Researcher: The target is the DUF3558 domain-containing protein of Rhodococcus triatomae: MRAWGIVASTCAAVLVSGCSAGGQEGNSPFASPSSTSEIRKPRLTDLSARPDVIFDPCMDIPDDALRAAGLEPSTRSFEDVSSSDRTFLICAYRPGPRGMYVNIGSSNSTYDEYVAKESESELHEYDIDGRRAVTKHVGSRGGNCILTVETSYGTLGVTRDLFDSELPREQSCDGIDDMARIFLSHLPEGA

The starting binder is a nanobody: QVQLVESGGGSVQAGGSLRLSCAASGSNFSFYSMGWYRQAPGKQRELVAAINFDGITDYADFVKGRFTISRDNAKNTVYLQMNSLKPEDTAVYYCKATRPVLWGLDEILQYWGQGTQVTVSS

Here is the predicted structure of the unmutated complex.
Amino acid sequence: MRAWGIVASTCAAVLVSGCSAGGQEGNSPFASPSSTSEIRKPRLTDLSARPDVIFDPCMDIPDDALRAAGLEPSTRSFEDVSSSDRTFLICAYRPGPRGMYVNIGSSNSTYDEYVAKESESELHEYDIDGRRAVTKHVGSRGGNCILTVETSYGTLGVTRDLFDSELPREQSCDGIDDMARIFLSHLPEGA
Amino acid sequence: QVQLVESGGGSVQAGGSLRLSCAASGSNFSFYSMGWYRQAPGKQRELVAAINFDGITDYADFVKGRFTISRDNAKNTVYLQMNSLKPEDTAVYYCKATRPVLWGLDEILQYWGQGTQVTVSS
């Protein structure tokens, strides 16, 4: 009894695998990238036990949704930041009009962590479509607003700077909810 | 990450001119606020001129219209045109980039160049 006969049975399987498998690649009906329900592989991860950041503000917002939010897709800029314990996927955009800067962030930093870190800040907490949300301002200059919204994996945020020093601070968050709702509508199912 | 490289420093007689350049590499220069700072021996580093991403400028009082900051976003470069130079302008000149506030980060991120020497002889 020859050991190669047993290996020949294994070689028959190997023969199937070794017979120029490259040819089969061309025959599969190529499915397009799936619908919005498919979770995209994150661009960055970290070393923590936190969920992966499953929404990418640079890759997962369609151009027509960006334009509906008043942003120009061709201005897209990757601003990601990561550390050993959390991930921030961040995308910057400008509109056609001058004097506005927007970045959209997606993180596995939690809403409670954000609020606890900002405990002495002037925070305005409320609800957006059943999600906890909070706004704040940065520095003394008017025209900026930072919105943070809870997600299943952590938080989604919008920093908007209208770069208009004449705009009173109390008006600086006007319309940021409507902008955020556009981005939130593109979260994966259940996020 | 942004890396900044200054050039155009050197020695010049009082009343002369120099043009400093700061080339940025890495990410999206057009969103950054850029500035020139200087440090003379034994002194603190001080602002000379700054330019926001939308082109609004700010100058230190001692500049008195002698220096002009500008930016070319297509070339990822900021310039300092220095005219009517005085011996008091002798210093190492540093380029600084300040990233806009990013959502979820409490820190203002700043990047510095290595500096370029400017020496003005009387």

Where is the site?

Modeller: It spans target strands bearing Phe88, Tyr101, Asn103 and Asp161, plus nearby loops and helical residues. Numbering runs sequentially along each chain, without an antibody scheme. All structures and binding changes here are computational predictions, not observations.

Researcher: Does mutating the binder's phenylalanine 53 to aspartate, proline 100 to phenylalanine, tryptophan 103 to tyrosine and aspartate 106 to tryptophan weaken or strengthen association?

Modeller: The starting design has no reliable pose, so these CDR2 and CDR3 residues have no assignable contacts. The variant is predicted to weaken it, and also lacks a dependable pose.

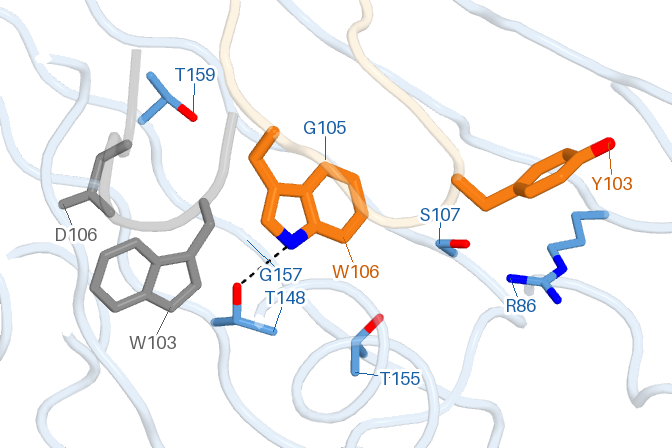
Tryptophan 103 to tyrosine and aspartate 106 to tryptophan, overlaid near target Arg86 and Thr148, with old side chains gray, new ones orange and target residues blue. Dashes in these pictures mark polar contacts in a single prediction; the text counts only contacts that most of the models share.

Researcher: With leucine 102 to arginine, leucine 105 to tyrosine and aspartate 106 to tryptophan, all in CDR3, does it hold on as well?

Modeller: No, it is expected to hold on less well. Its placement stays too uncertain to say why.

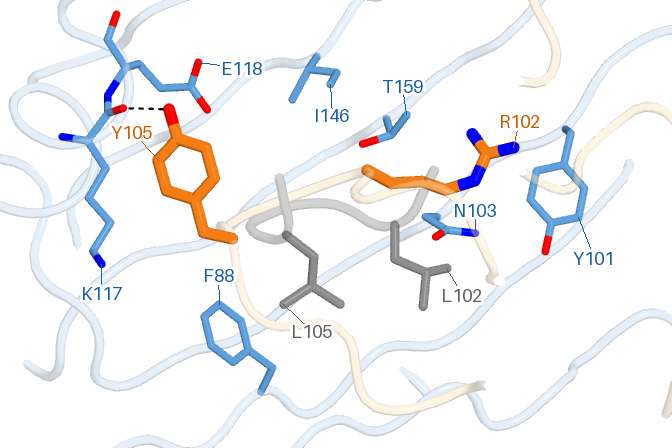
Leucine 105 to tyrosine and leucine 102 to arginine, with target Phe88, Tyr101 and Glu118.

Researcher: Is binding enhanced by asparagine 28 to serine, aspartate 54 to phenylalanine, valine 101 to methionine and tryptophan 103 to serine?

Modeller: No, predicted binding is diminished. These changes across all three CDRs leave the pose unresolved.

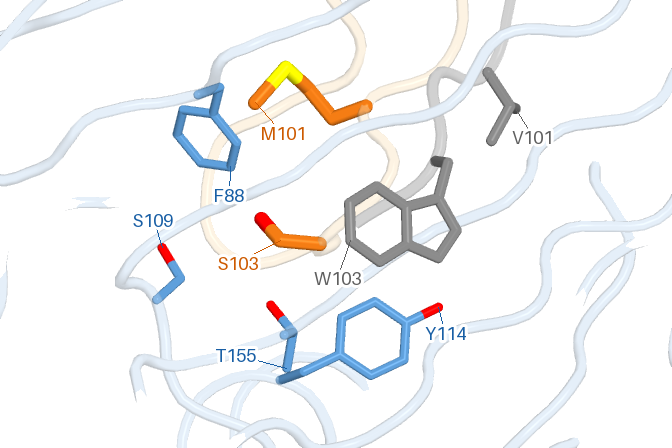
Tryptophan 103 to serine and valine 101 to methionine, overlaid near target Phe88 and Tyr114.

Researcher: What is expected of tryptophan 103 to tyrosine, leucine 105 to methionine and aspartate 106 to tryptophan?

Modeller: Binding is likely impaired, again without trustworthy contacts. Every variant with binder Trp106 has lost, though none isolates it.

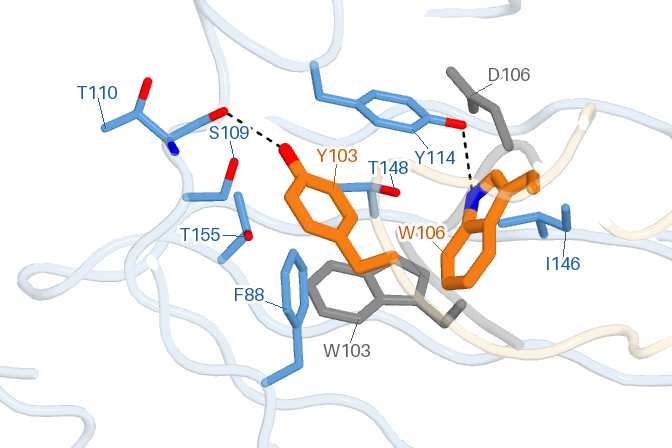
Tryptophan 103 to tyrosine and aspartate 106 to tryptophan, with target Phe88, Tyr114 and Ile146.

Researcher: Is proline 100 to phenylalanine, tryptophan 103 to arginine and aspartate 106 to glutamate worth pursuing?

Modeller: No, it is predicted to bind worse, and no credible interface emerges to explain that.

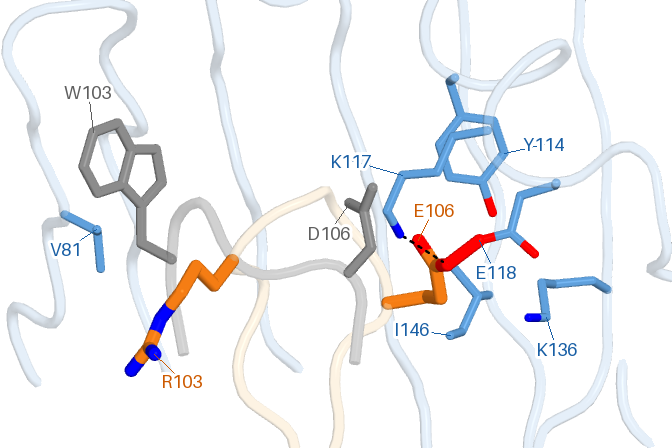
Tryptophan 103 to arginine and aspartate 106 to glutamate, overlaid near target Lys117 and Glu118.

Researcher: Would I regret ordering asparagine 28 to threonine, phenylalanine 53 to threonine and tryptophan 103 to glutamine?

Modeller: Probably; computed binding gets worse, with the pose still unsettled. The starting design remains the incumbent.

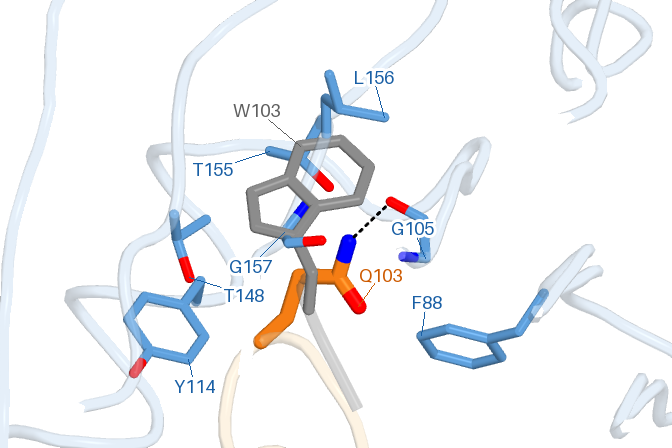
Tryptophan 103 to glutamine, overlaid near target Phe88, Gly105 and Thr148.

Researcher: Does tyrosine 32 to arginine in CDR1, with threonine 98 to valine, leucine 102 to isoleucine and tryptophan 103 to phenylalanine in CDR3, weaken or strengthen association?

Modeller: It greatly strengthens predicted association and becomes the incumbent, with a defined pose. Binder Phe103 lies against target Phe88, Gly105, Thr148 and Gly157, its backbone hydrogen-bonding to target Asn103. Those glycines plausibly leave a hollow that suits a flat ring.

Binder Ile102 meets target Ile90, while binder Arg32 forms a salt bridge with target Asp161 and rests on Phe163. Binder Val98 has no lasting contact. No single mutation can take the credit.

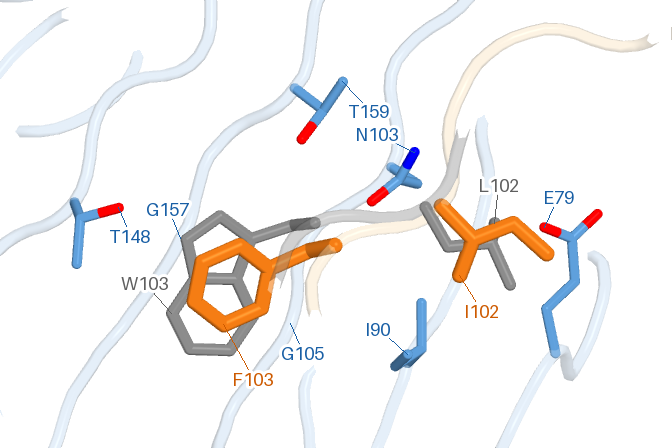
Tryptophan 103 to phenylalanine and leucine 102 to isoleucine, with target Ile90, Asn103, Gly105 and Gly157.

Researcher: Does it hold on as well with serine 30 to arginine, asparagine 52 to threonine and phenylalanine 53 to leucine?

Modeller: Binder Ser30 and Phe53 rest on target Phe163, and binder Asn52 grazes target Arg141 and Ser165. The variant is predicted to hold on less well. Its Leu53 keeps that packing, but Arg30 only skims the target and Thr52 loses touch. Looser packing may outweigh a new backbone hydrogen bond from binder Phe103 to target Thr159.

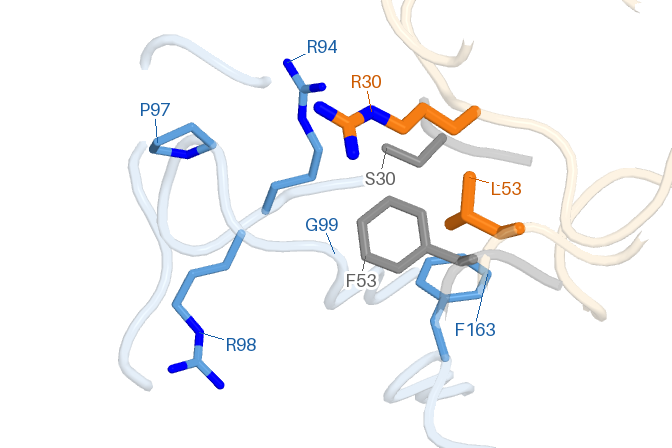
Serine 30 to arginine and phenylalanine 53 to leucine, with target Pro97 and Phe163.

Researcher: Is binding enhanced by phenylalanine 53 to glycine, phenylalanine 103 to serine and isoleucine 108 to phenylalanine?

Modeller: The two existing rings cover target Phe163 and the glycine patch, and binder Ile108 meets target Val138. Modelled binding is diminished. The pose shifts: binder Ser103 hydrogen-bonds to target Thr148, while binder Gly53 and Phe108 contribute little contact. Neighbouring CDR3 residues gain contacts, probably too little to replace the lost hydrophobic packing.

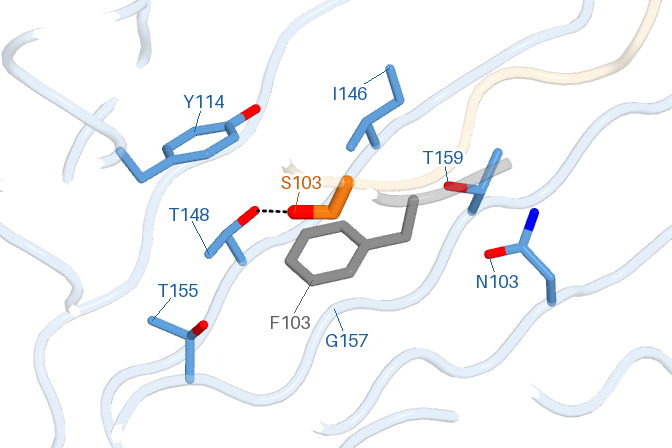
Phenylalanine 103 to serine, with target Asn103, Thr148 and Gly157.

Researcher: What is expected of asparagine 28 to serine, phenylalanine 53 to tyrosine and phenylalanine 103 to leucine?

Modeller: The backbone of binder Asn28 hydrogen-bonds to target Arg94, and both rings pack as described. Binding is likely severely impaired. No reliable pose survives these seemingly mild changes, so the cause is unclear.

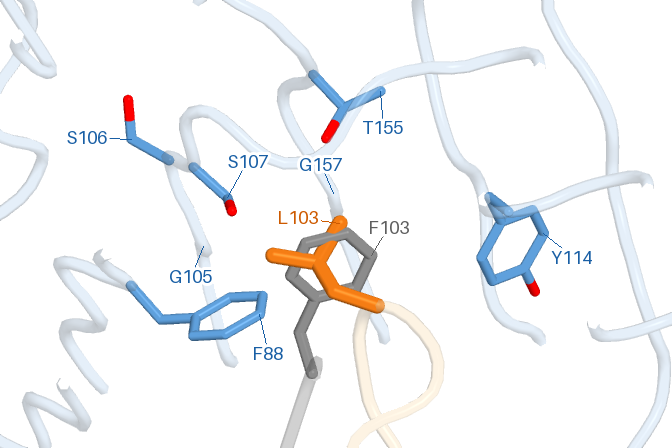
Phenylalanine 103 to leucine, with target Phe88, Gly105 and Gly157.

Researcher: Is arginine 32 to phenylalanine, phenylalanine 53 to tryptophan and isoleucine 108 to methionine worth pursuing?

Modeller: Between them, these residues engage target Asp161, Phe163 and Val138. The variant is predicted to bind far worse and cannot be placed with confidence. Bulky rings might crowd target Phe163, but that is conjecture.

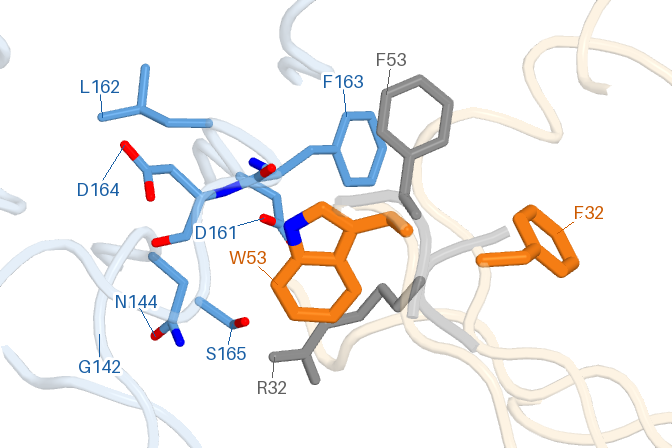
Phenylalanine 53 to tryptophan and arginine 32 to phenylalanine, laid onto the incumbent's pose near target Asp161 and Phe163.

Researcher: Would I regret ordering arginine 32 to proline, valine 98 to threonine and valine 101 to proline?

Modeller: Binder Arg32 holds the salt bridge, and Val98 has no steady partner. Binder Val101 touches target Val138, Ile146 and Thr159, with a backbone hydrogen bond to Asn103. You probably would not: predicted binding improves, making this the incumbent.

Binder Pro32 sits against target Arg141 and Phe163. Binder Pro101 keeps the backbone bond and meets target Val138, Asn144, Thr159 and Asp161, while binder Asn52 gains a hydrogen bond to target Ser165. The prolines may stiffen their loops in a suitable shape, and the salt bridge appears dispensable.

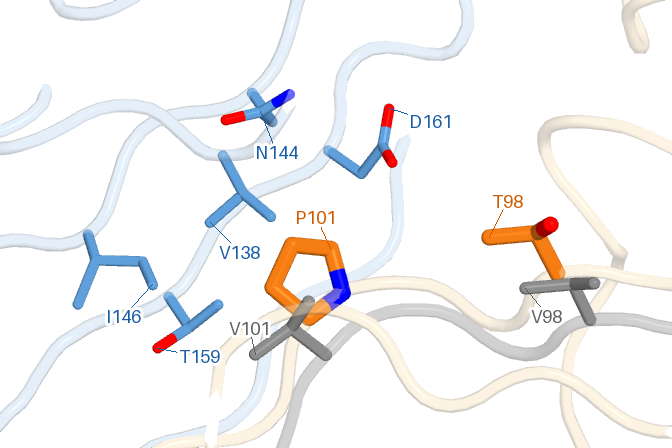
Valine 101 to proline and valine 98 to threonine, with target Val138, Asn144 and Thr159.

Researcher: Does aspartate 106 to glycine, glutamate 107 to arginine and isoleucine 108 to tyrosine weaken or strengthen association?

Modeller: Binder Asp106 contacts target Met1 and Arg2, binder Glu107 has no steady partner, and binder Ile108 touches target Val138. The variant strengthens predicted association and becomes the incumbent.

Binder Tyr108 lies against target Val138 and Arg141 and hydrogen-bonds to Asn144 and Asp161, whereas binder Gly106 and Arg107 only brush the surface. Binder Ser30 gains a hydrogen bond to the target's Arg98 backbone, and binder Phe103 reaches target Ile146. Tyrosine plausibly suits this mixed patch by offering both a ring and a hydroxyl, though its effect is not isolated.

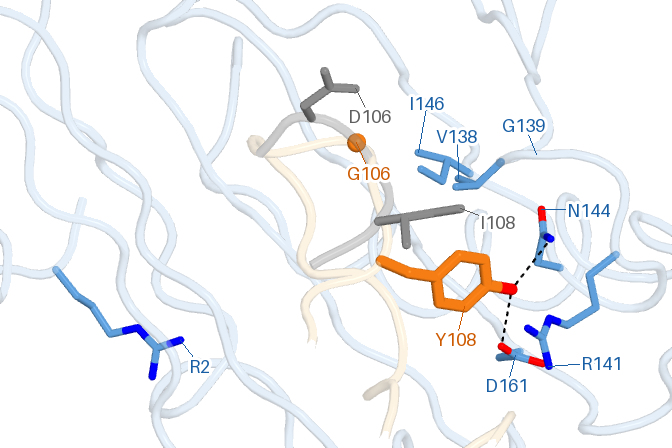
Aspartate 106 to glycine and isoleucine 108 to tyrosine, with target Arg2, Val138, Asn144 and Asp161.

Researcher: Does it hold on as well with serine 30 to glycine, proline 32 to arginine, serine 33 to isoleucine and phenylalanine 53 to leucine?

Modeller: Binder Ser30, Pro32 and Phe53 surround target Phe163, and binder Ser33 grazes target Arg141. The variant is expected to hold on far less well. Its Arg32 regains the salt bridge and Leu53 still packs, but Gly30 and Ile33 offer little contact. The pose shifts and CDR2 loses its hydrogen bonds to target Ser165, probably costing more than the bridge returns.

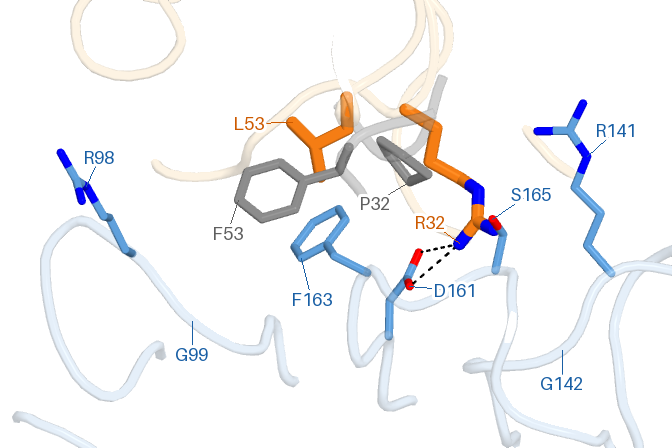
Proline 32 to arginine and phenylalanine 53 to leucine, with target Asp161, Phe163 and Ser165.

Researcher: Is binding enhanced by proline 32 to isoleucine, isoleucine 102 to asparagine and phenylalanine 103 to leucine?

Modeller: These residues cover the target's Arg141 and Phe163, its Ile90, and its glycine patch, respectively. Predicted binding is sharply diminished. Binder Ile32 keeps its partners, but Leu103 loses target Ile146, Thr148 and the bond to Asn103. Binder Asn102 puts a polar amide against target Ile90. A poorer hydrophobic fit is a likely cause.

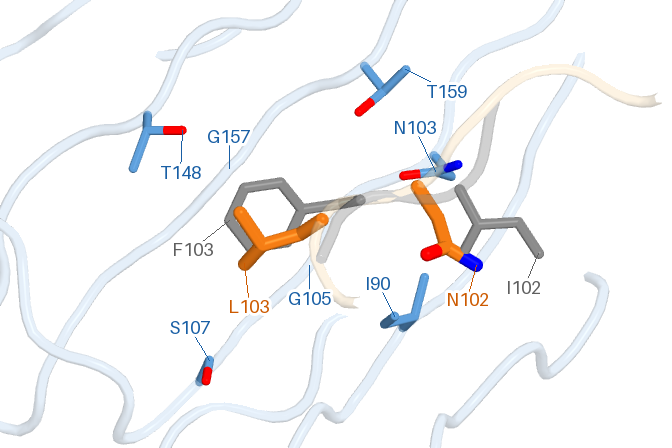
Phenylalanine 103 to leucine and isoleucine 102 to asparagine, with target Ile90, Asn103 and Thr148.

Researcher: What is expected of isoleucine 56 to phenylalanine, arginine 99 to tyrosine, glycine 104 to aspartate and tyrosine 108 to arginine?

Modeller: Binder Ile56 touches target Glu166, binder Arg99 pairs with target Glu79 and bonds to Tyr101, binder Gly104 skims target Phe88, and binder Tyr108 bonds to target Asn144 and Asp161. Binding is likely severely impaired. The nanobody docks differently, with its Tyr99 on target Val81 and its Arg108 near the similarly charged target Arg94. Lost polar pairings and repulsion may both contribute.

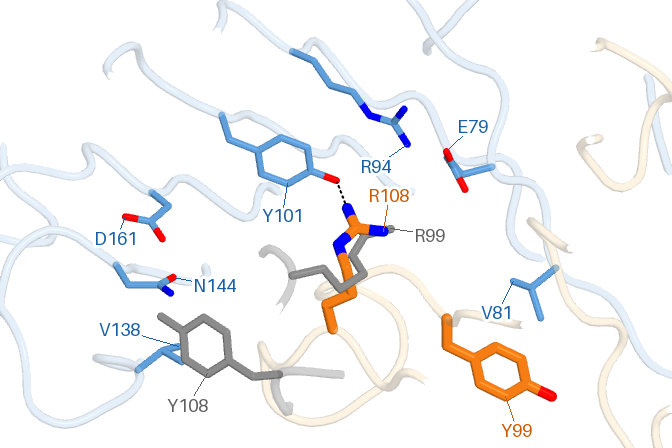
Tyrosine 108 to arginine and arginine 99 to tyrosine, with target Glu79, Val81, Arg94 and Asp161.

Researcher: Is serine 30 to arginine, asparagine 52 to threonine, aspartate 54 to asparagine and arginine 107 to proline worth pursuing?

Modeller: Binder Ser30 bonds to target Arg98, and binder Asn52 and Asp54 to target Ser165, although Asp54 lies near the negative target Asp164. Binder Arg107 grazes target Val138. The variant is predicted to bind far worse, with no dependable pose. Disrupted hydrogen bonds might outweigh any relief of repulsion, but there are no contacts to confirm it.

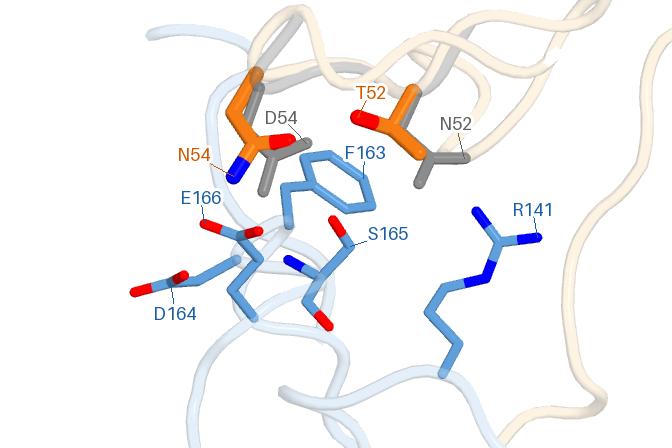
Aspartate 54 to asparagine and asparagine 52 to threonine, laid onto the incumbent's pose near target Arg141, Asp164 and Ser165.

Researcher: Which design comes out best?

Modeller: The incumbent, carrying Pro32, Pro101, Ile102, Phe103, Gly106, Arg107 and Tyr108, with Thr98 restored. It has a confidently modelled interface and is predicted to bind far better than the start: QVQLVESGGGSVQAGGSLRLSCAASGSNFSFPSMGWYRQAPGKQRELVAAINFDGITDYADFVKGRFTISRDNAKNTVYLQMNSLKPEDTAVYYCKATRPPIFGLGRYLQYWGQGTQVTVSS

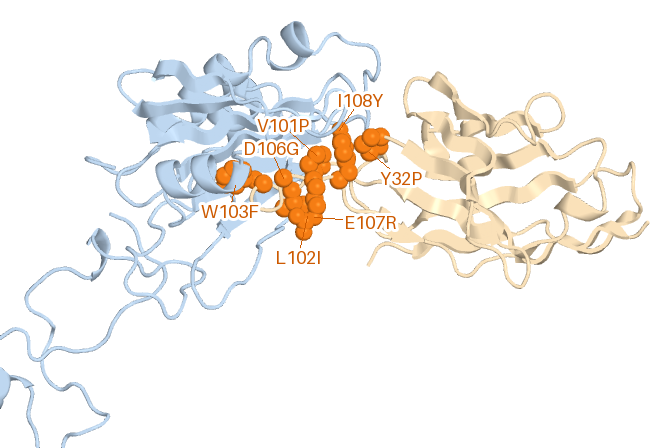
The whole final complex, with the target pale blue, the binder pale orange and side chains that differ from the start as orange spheres.

Researcher: What does this target want from a binder?

Modeller: The predictions favor hydrophobic CDR3 residues on the target's strands: phenylalanine at 103 over the glycine patch and isoleucine at 102 against target Ile90, with backbone hydrogen bonds to target Asn103. Around these, they favor binder Arg99 opposite target Glu79, binder Tyr108 reaching target Asn144 and Asp161, and prolines at 32 and 101. Binder Ser30, Pro32 and Phe53 enclose target Phe163, while binder Asn52 and Asp54 supply polar partners for target Ser165.

They disfavor replacing binder Phe53 or Phe103, and putting arginine at 30 or 108, threonine at 52 or asparagine at 102. Because the mutations come in groups, each of these preferences remains an inference.